# Nanobody mutations at an interface with acylphosphatase

The target is a bacterial acylphosphatase.

Target sequence: MTTWRWVVEGRVQGVGFRYFTTHAARSLGLRGWVRNRADGTVEIEVTGDASAVARLRLRVEMGPPGAHVSRIEEEALNRQPLDPLTGQPVGEGFGTIR

Starting nanobody, numbered sequentially along the chain: QVQLVESGGGLVQAGDSLRLACAASGITSPNWAMGWFRQAPGKEREYIARISWSDGSTYYADSVKGRYTISRDNAKNTAYLQMNSLKPEDTANYYCAANPIYGRGKTLITEHYWGQGTQVTVSS

Predicted starting complex, target first:
Amino acid sequence: MTTWRWVVEGRVQGVGFRYFTTHAARSLGLRGWVRNRADGTVEIEVTGDASAVARLRLRVEMGPPGAHVSRIEEEALNRQPLDPLTGQPVGEGFGTIR
Amino acid sequence: QVQLVESGGGLVQAGDSLRLACAASGITSPNWAMGWFRQAPGKEREYIARISWSDGSTYYADSVKGRYTISRDNAKNTAYLQMNSLKPEDTANYYCAANPIYGRGKTLITEHYWGQGTQVTVSS
Repeated sequence: MTTWRWVVEGRVQGVGFRYFTTHAARSLGLRGWVRNRADGTVEIEVTGDASAVARLRLRVEMGPPGAHVSRIEEEALNRQPLDPLTGQPVGEGFGTIR
Repeated sequence: QVQLVESGGGLVQAGDSLRLACAASGITSPNWAMGWFRQAPGKEREYIARISWSDGSTYYADSVKGRYTISRDNAKNTAYLQMNSLKPEDTANYYCAANPIYGRGKTLITEHYWGQGTQVTVSS
């Protein structure tokens, strides 16, 4: 069980990145969320099996066909994913948030 | 400024070998990696091989495992991709990537630099 926060920089908004991430994470059985940030980045918090999280990380690095990832900021978390608006734990599954 | 210089692509027949090279300059972190991804027309990009500069560990995608070997020359900051037993489905544009890693407190920052790509075409 591992939990990470990733902030993805580059040409990553308006290219289907959140949809791509949500579908990849769901197929890997991961919990968490993805959102666009006002600064043009995509932010992810994810928790699950370490090998599944590592697989998602590779997919995020590649991104969907229209994306260009230039930089990823990564932080291991000692907590479960939290909704950035409410501060509360997220439920089961993986979804796009605002 | 990180710069990547790629070489070694071309047109070959099925069963042939090719060796790609990627020379990096401007990397200032002691912790970094190099690798290749490829993209055929109409296909998704596929990360195929990576080598860590810190410990020499490697990754290979299942599609190329056993046929491709990634290696490094530390003196030249150059990675090599030896591609053996090439198949028509290996036809793609091959892009070198370099990934410097920096620490900032409890945060890691991984930068992603991409080359211009090198075409590899394998005829049947």

All structures and outcomes described here come from computed predictions, and no affinity has been measured.

## CDR3 and CDR2 positions

The first variant, I109->M/T110->D in CDR3, is predicted to weaken binding greatly relative to the starting design, which serves as the baseline. In that design, binder I109 rests against target R71, while binder T110 pairs its backbone with target I72 and hydrogen-bonds to target E74. The variant cannot be placed reliably on the target. An aspartate near E74 could be repelled, but the two mutations cannot be separated here.

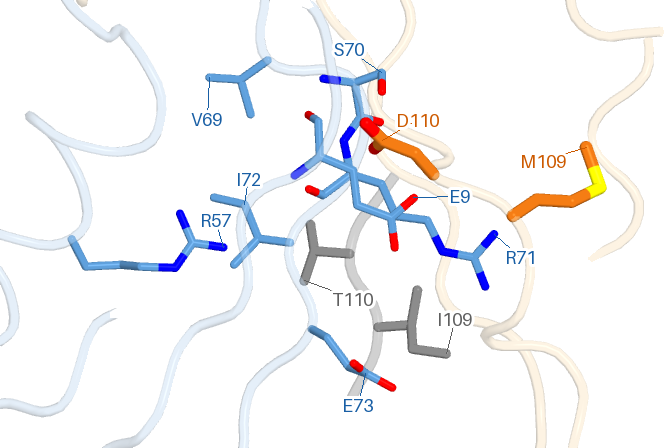
I109->M/T110->D is overlaid on the baseline pose near target R71, I72 and E73, with old side chains in gray, new ones in orange and target residues in blue. Dashes in these pictures mark polar contacts in a single prediction; the text goes by what most predictions agree on, which may be fewer bonds.

With D55->G in CDR2, predicted affinity is essentially unchanged. Neither aspartate nor glycine makes a lasting contact with the target, so the lost charge seems to matter little. The baseline keeps D55.

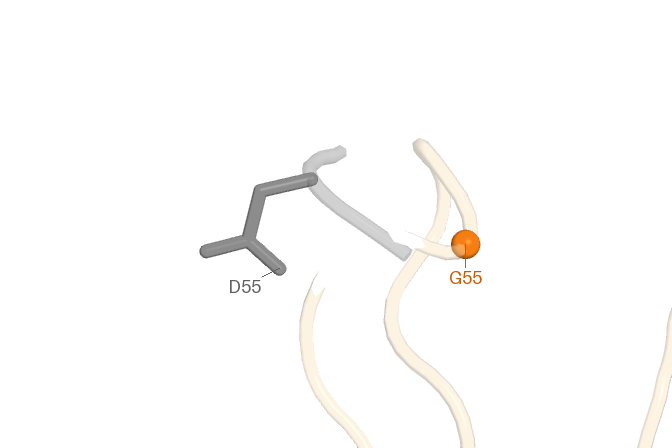
D55->G is shown with the old binder overlaid on the new pose and no target residue near enough to draw.

The CDR3 mutation I109->G is predicted to destabilize the complex severely. Glycine removes the side chain that lies against target R71, and no dependable binding geometry emerges. Isoleucine probably both covers the arginine's aliphatic stem and favors an extended backbone, and glycine does neither.

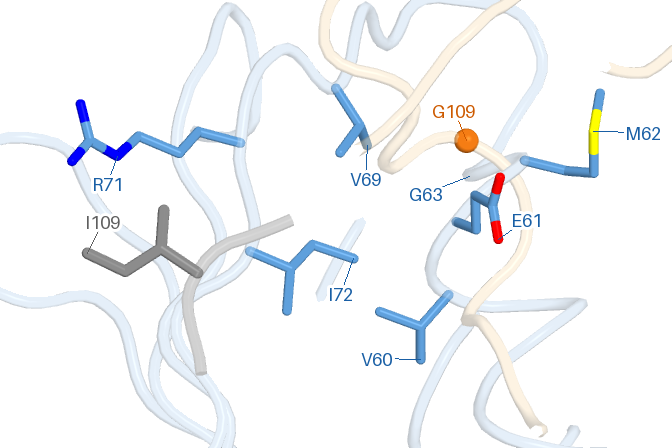
I109->G is overlaid on the baseline pose, with target V69, R71 and I72 among the residues drawn.

W53->M/K106->P, spanning CDR2 and CDR3, is predicted to strengthen binding. Binder position 53 has no consistent target contact with either residue. At binder position 106, lysine grazes target E74 and E75, and proline makes similarly faint contact that extends to A76. These small differences do not explain the gain or assign it to either mutation. Both enter the baseline.

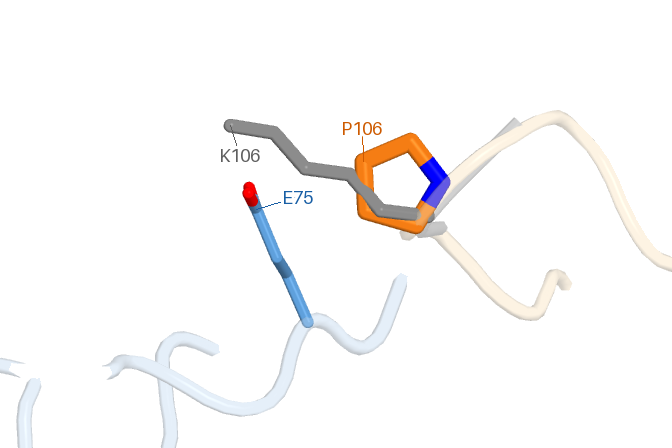
K106->P is shown beside target E75.

Predicted affinity is higher with G103->R in CDR3, and this mutation is also carried forward. Neither residue touches the target consistently, so the contacts offer no explanation. Arginine might restrict the loop's flexibility or be drawn toward the acidic stretch of the target from E73 to E75.

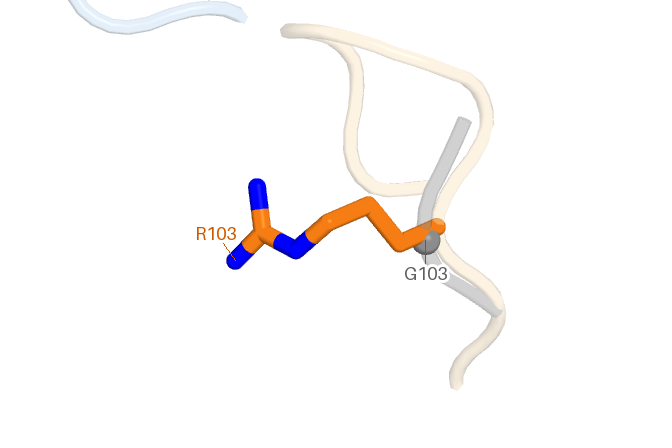
G103->R is shown with no target residue near enough to draw.

## Contacts with the target's helix and strand

The CDR3 pair N99->F/L108->P is predicted to weaken binding sharply. In the baseline, binder N99 hydrogen-bonds to E61 on the target helix, and binder L108 shares a backbone hydrogen bond with E74 on the target strand. The variant's position on the target is uncertain. Phenylalanine lacks asparagine's polar group, and proline lacks a backbone NH and fits poorly within a paired strand, so either could be responsible.

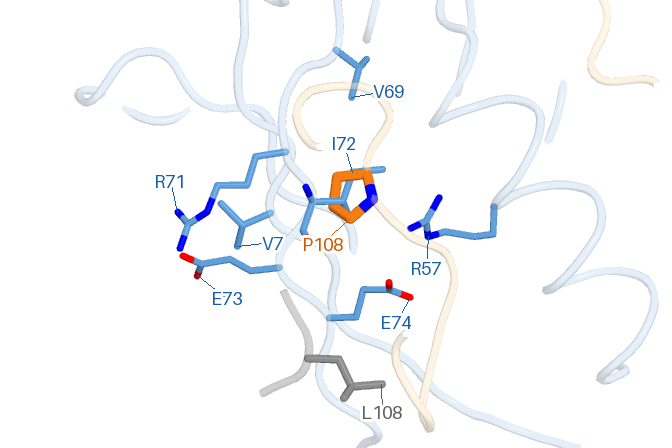
L108->P is overlaid on the baseline pose near target I72, E73 and E74.

Y59->D in CDR2 gives a much lower predicted affinity. The binder's tyrosine lies against L58 on the target helix, whereas aspartate makes no stable contact. The effects spread to the framework: binder E44 loses a salt bridge with target R59, and binder R45 loses hydrogen bonds to the backbone of target M62 and A67. New contacts from binder E111 and H112 to target R71 do not compensate. A negative charge is plausibly ill suited to a site beside the hydrophobic L58.

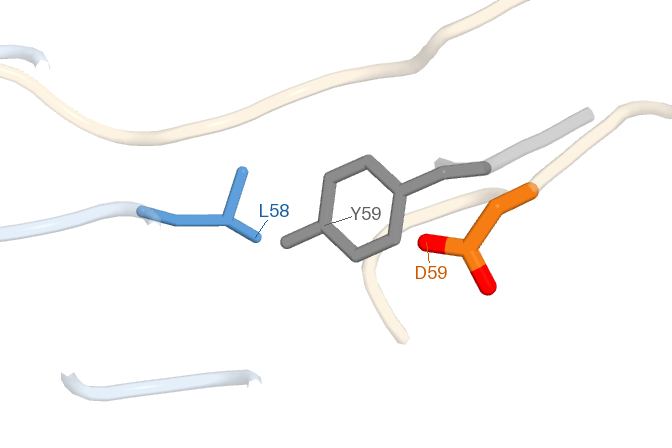
Y59->D is shown beside target L58.

Introducing E111->Y in CDR3 is predicted to destabilize the complex greatly. Binder E111 forms a salt bridge with target R71 in the starting design, although it only brushes S70 and R71 in the current baseline. With tyrosine, the modelling finds no reliable arrangement. So light a contact hardly accounts for the loss, but charge attraction to R71 may still matter, or the ring may be too bulky.

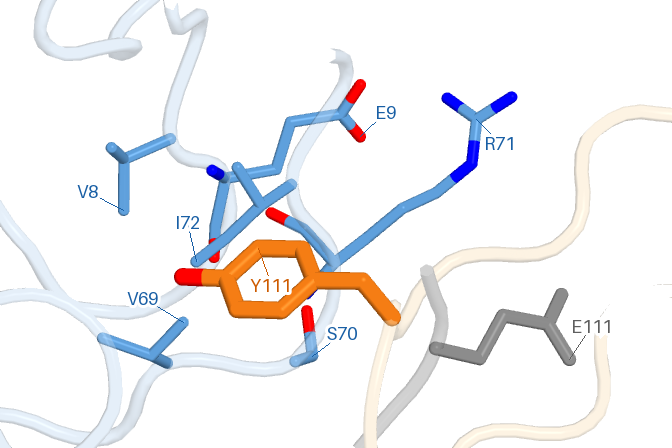
E111->Y is overlaid on the baseline pose near target E9, S70 and R71.

On its own, T110->D is predicted to weaken binding severely. The binder's threonine pairs with the backbone of target I72 and hydrogen-bonds to target E74, while the aspartate variant has no well-defined bound position. Threonine's branched side chain suits a strand and its hydroxyl suits a neighboring carboxylate, whereas aspartate is a poor strand former and could repel E74. This mutation may therefore be enough to explain the first variant.

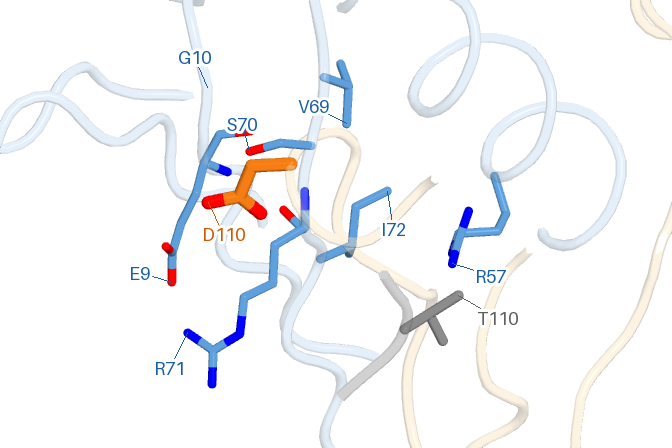
T110->D is overlaid on the baseline pose near target R57, R71 and I72.

The reversion P106->K leaves predicted affinity about level. Both residues now lie against target E75, and the lysine variant adds a hydrogen bond from binder R45 to the backbone of target P64. Proline thus appears dispensable, which hints that W53->M contributed the earlier gain, although the arrival of binder R103 complicates that comparison. The baseline retains P106.

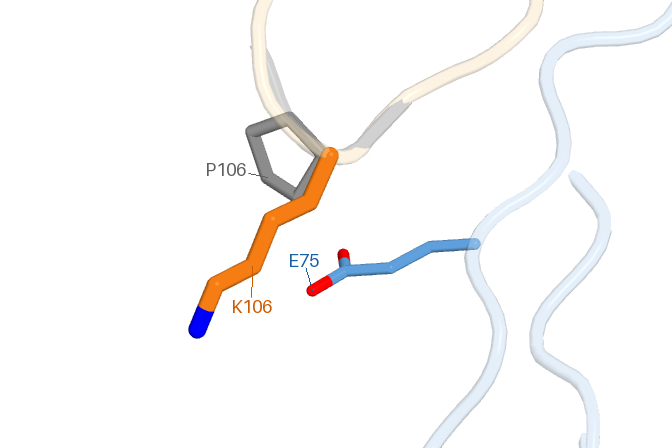
P106->K is shown beside target E75.

L108->W makes no appreciable difference to the predicted stability of the complex and is not adopted. Tryptophan keeps the backbone hydrogen bond that leucine makes with target E74. Because that bond belongs to the main chain, the position can apparently accept a much larger hydrophobic side chain.

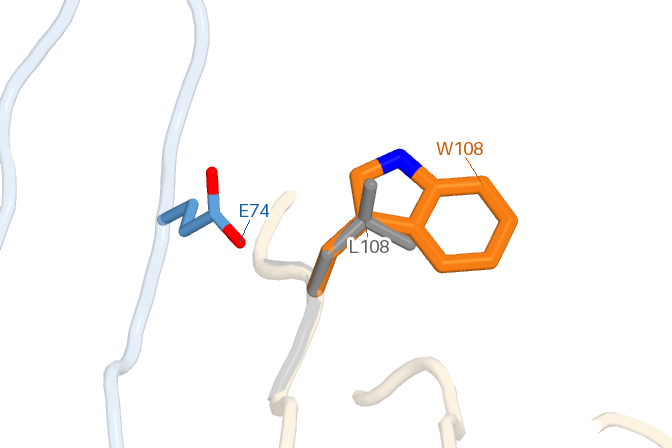
L108->W is shown beside target E74.

For N99->D/L108->F, predicted affinity is far lower. The baseline has hydrogen bonds from binder N99 to target E61 and from the backbone of binder L108 to target E74, but the variant yields no trustworthy model of the complex. Since position 108 tolerates tryptophan, suspicion falls on D99, which would bring a negative charge close to E61. Neither mutation is tested alone, so this remains an inference.

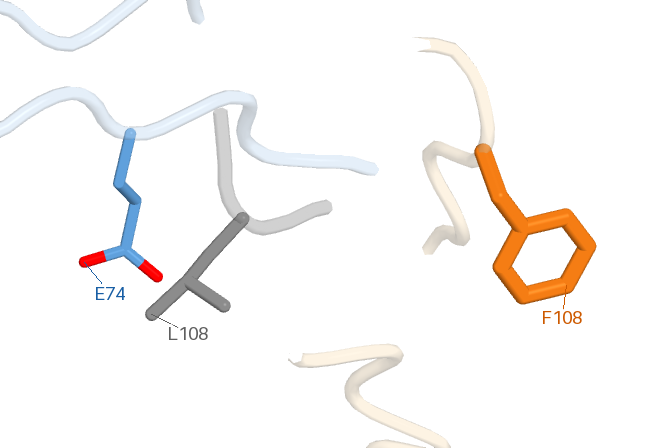
L108->F is overlaid on the baseline pose beside target E74.

Y59->H is predicted to leave binding much as it is, and the baseline keeps tyrosine. Like aspartate, histidine gives up the contact with target L58 and the bonds from binder R45 to the backbone of target M62 and A67. The hydrogen bond from binder N99 to target E61 also disappears. In exchange, binder H112 settles against target R71 and I72, and binder W114 hydrogen-bonds to the backbone of target V69. The contrast with Y59->D suggests that aspartate's charge or lack of a ring matters more than the lost L58 contact.

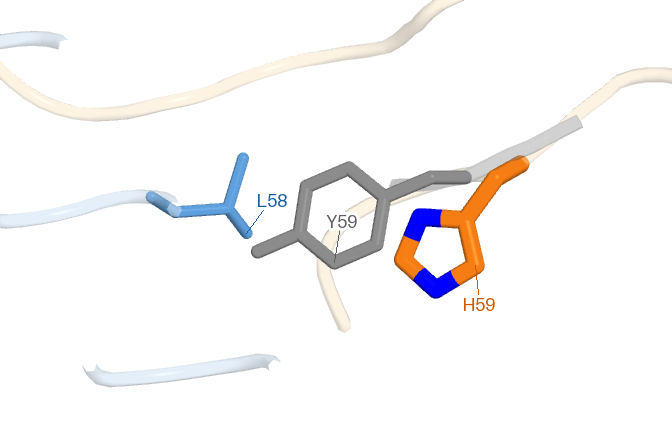
Y59->H is shown beside target L58.

## CDR3 along the target strand

I109->W is predicted to weaken binding. Tryptophan preserves isoleucine's contact with target R71 and reaches target E73 as well, while binder R104 no longer sits close to the like-charged R71. Both changes look favorable, so the contacts do not explain the decline. The broad ring may fit the paired strands less well than a compact, branched side chain.

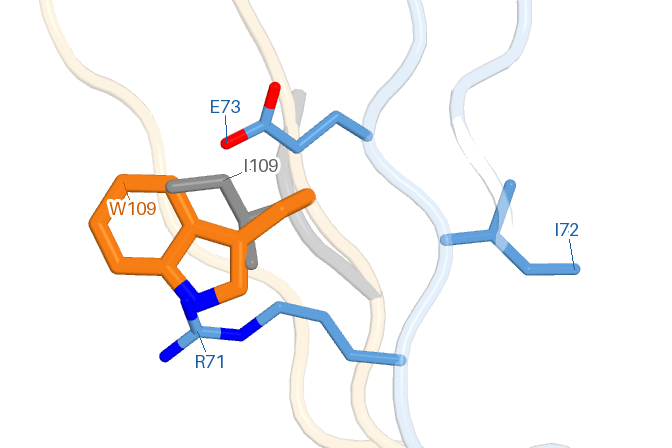
I109->W is shown with target R71, I72 and E73.

A large drop in predicted affinity follows T107->P. Binder T107 lies against target E73, immediately before the segment that pairs with the target's backbone, and the proline variant cannot be positioned with any certainty. Proline's ring may distort the entry into that segment, even though it is accommodated at the adjacent position 106.

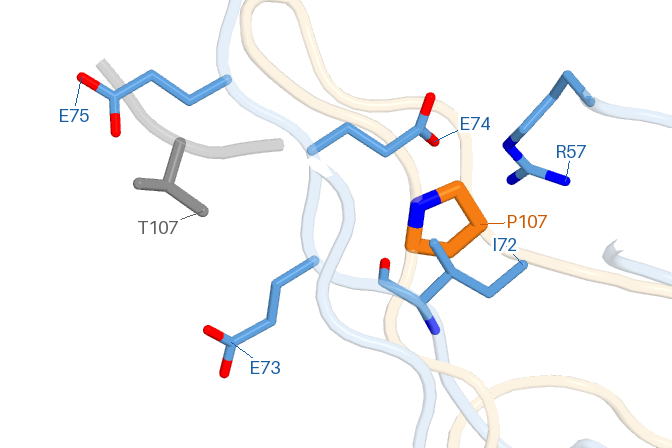
T107->P is overlaid on the baseline pose near target E73, E74 and E75.

L108->G is predicted to destabilize the complex substantially. The backbone hydrogen bond with target E74 survives, but the surrounding loop rearranges. Binder T107 shifts from target E73 to E75, binder P106 pairs its backbone with target A76, binder R103 forms a salt bridge with target E74, and binder R104 moves away from target R71. Additional contacts evidently need not mean a better design. Given the result with tryptophan, a sizable side chain at 108 probably helps hold the loop in shape.

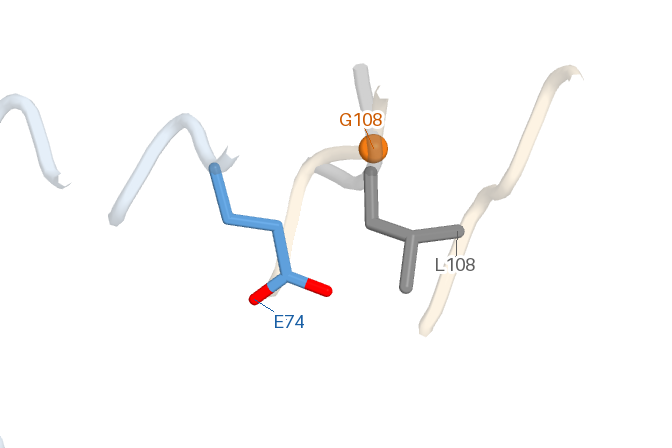
L108->G is shown beside target E74.

H112->L is predicted to stabilize the complex. The binder's histidine touches target E61 and S70, hydrogen-bonds to the backbone of V69 and pairs its own backbone with S70. Leucine keeps that pairing and, in place of the bond to V69, nestles against target E61, V69, S70 and R71. Binder R45 gains hydrogen bonds to the backbone of target G63 and P64, and binder L108 closes against target E74, although binder N99 loses its bond to target E61. A nonpolar side chain seems to fill the space between helix and strand more effectively. The mutation joins the baseline.

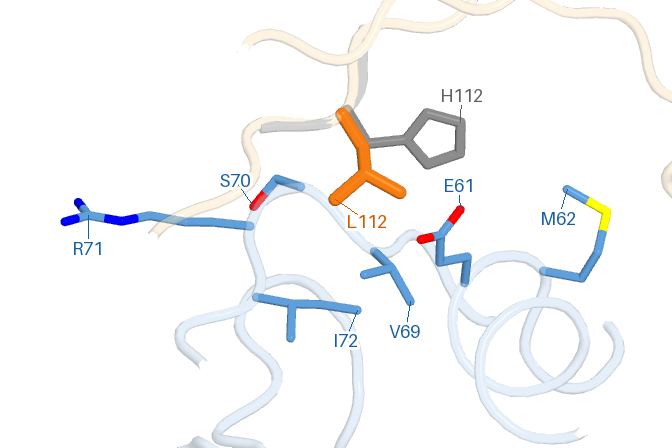
H112->L is shown among target E61, M62, V69, S70, R71 and I72.

With I109->P, predicted affinity is much lower. Isoleucine's contact with target R71 gives way to a model with no settled binding mode. Position 109 lies between binder L108 and T110, both of which pair with the target's backbone, so a proline here probably bends a segment that needs to stay extended.

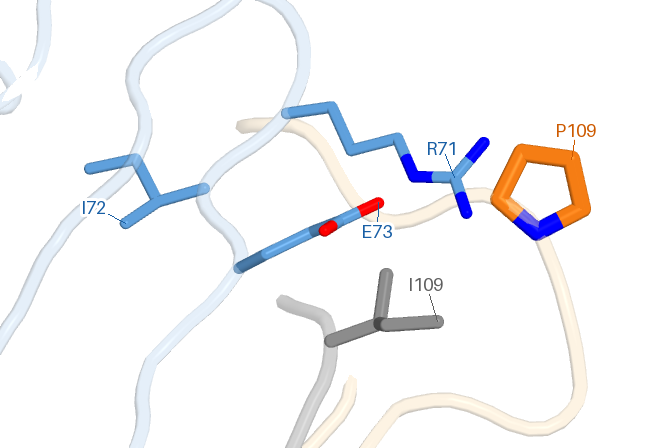
I109->P is overlaid on the baseline pose near target R71, I72 and E73.

I109->R is predicted to weaken binding drastically. It puts a positive charge where isoleucine meets target R71, and no reliable complex is obtained. Repulsion between the arginines is plausible, but the losses with glycine, tryptophan and proline suggest a broader preference for isoleucine's shape and hydrophobicity.

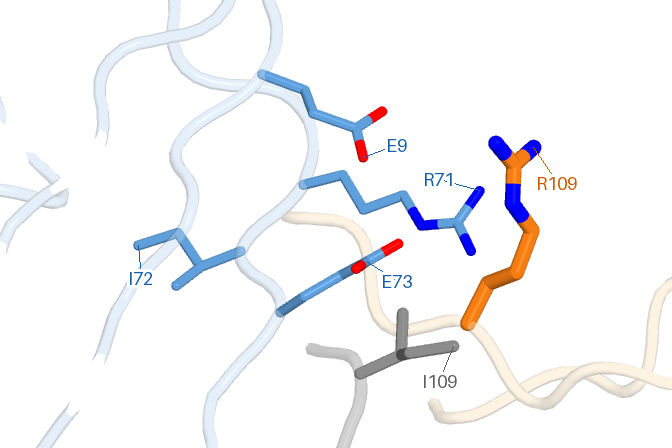
I109->R is overlaid on the baseline pose near target E9, R71, I72 and E73.

## The interface as a whole

The best design carries W53->M/G103->R/K106->P/H112->L. Its predicted affinity is much higher than that of the starting nanobody, and its interface is modelled with confidence.

Final sequence: QVQLVESGGGLVQAGDSLRLACAASGITSPNWAMGWFRQAPGKEREYIARISMSDGSTYYADSVKGRYTISRDNAKNTAYLQMNSLKPEDTANYYCAANPIYRRGPTLITELYWGQGTQVTVSS

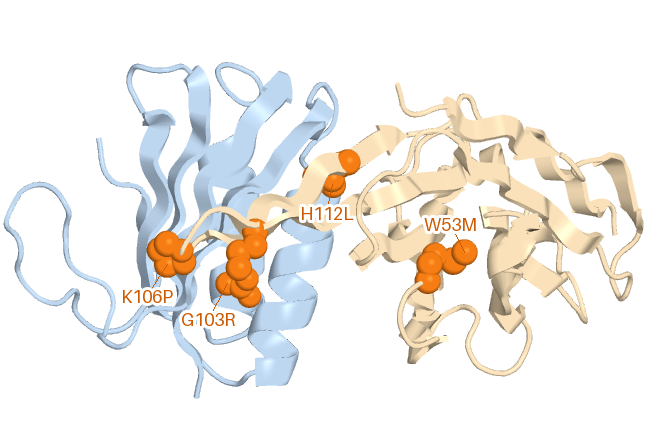
The final complex is shown with the target in pale blue, the binder in pale orange and the side chains that differ from the start as orange spheres.

The predictions favor a binder that lays an extended CDR3 along the target strand, with binder positions 108, 110 and 112 pairing with the backbone of target E74, I72 and S70, respectively. They favor a large hydrophobic residue at 108, isoleucine at 109 against target R71, glutamate at 111, and leucine at 112 between helix and strand. Threonine is preferred at 110, where it hydrogen-bonds to target R57 in the final model. At the start of this segment, binder T107 touches target E73 and binder R104 forms a salt bridge with it, while arginine is favored at 103 without a steady contact.

The target helix supplies the other main surface. Binder F37, Y47 and W114 gather around target M62, binder R50 forms a salt bridge with target E61, and binder R45 hydrogen-bonds to the backbone of M62 and the following loop. These residues are never mutated, so their importance is inferred from the models alone. Near target L58, binder position 59 accepts tyrosine or histidine.

The predictions argue against proline at binder positions 107 and 109, glycine at 108 and 109, tryptophan or arginine at 109, tyrosine at 111, and aspartate at 59 and 110. Proline at 108 and aspartate or phenylalanine at 99 are also suspect, though they appear only alongside other mutations. Overall, the models favor side chains that keep CDR3 extended, cover the nonpolar parts of the site and avoid placing negative charge beside the target's glutamates.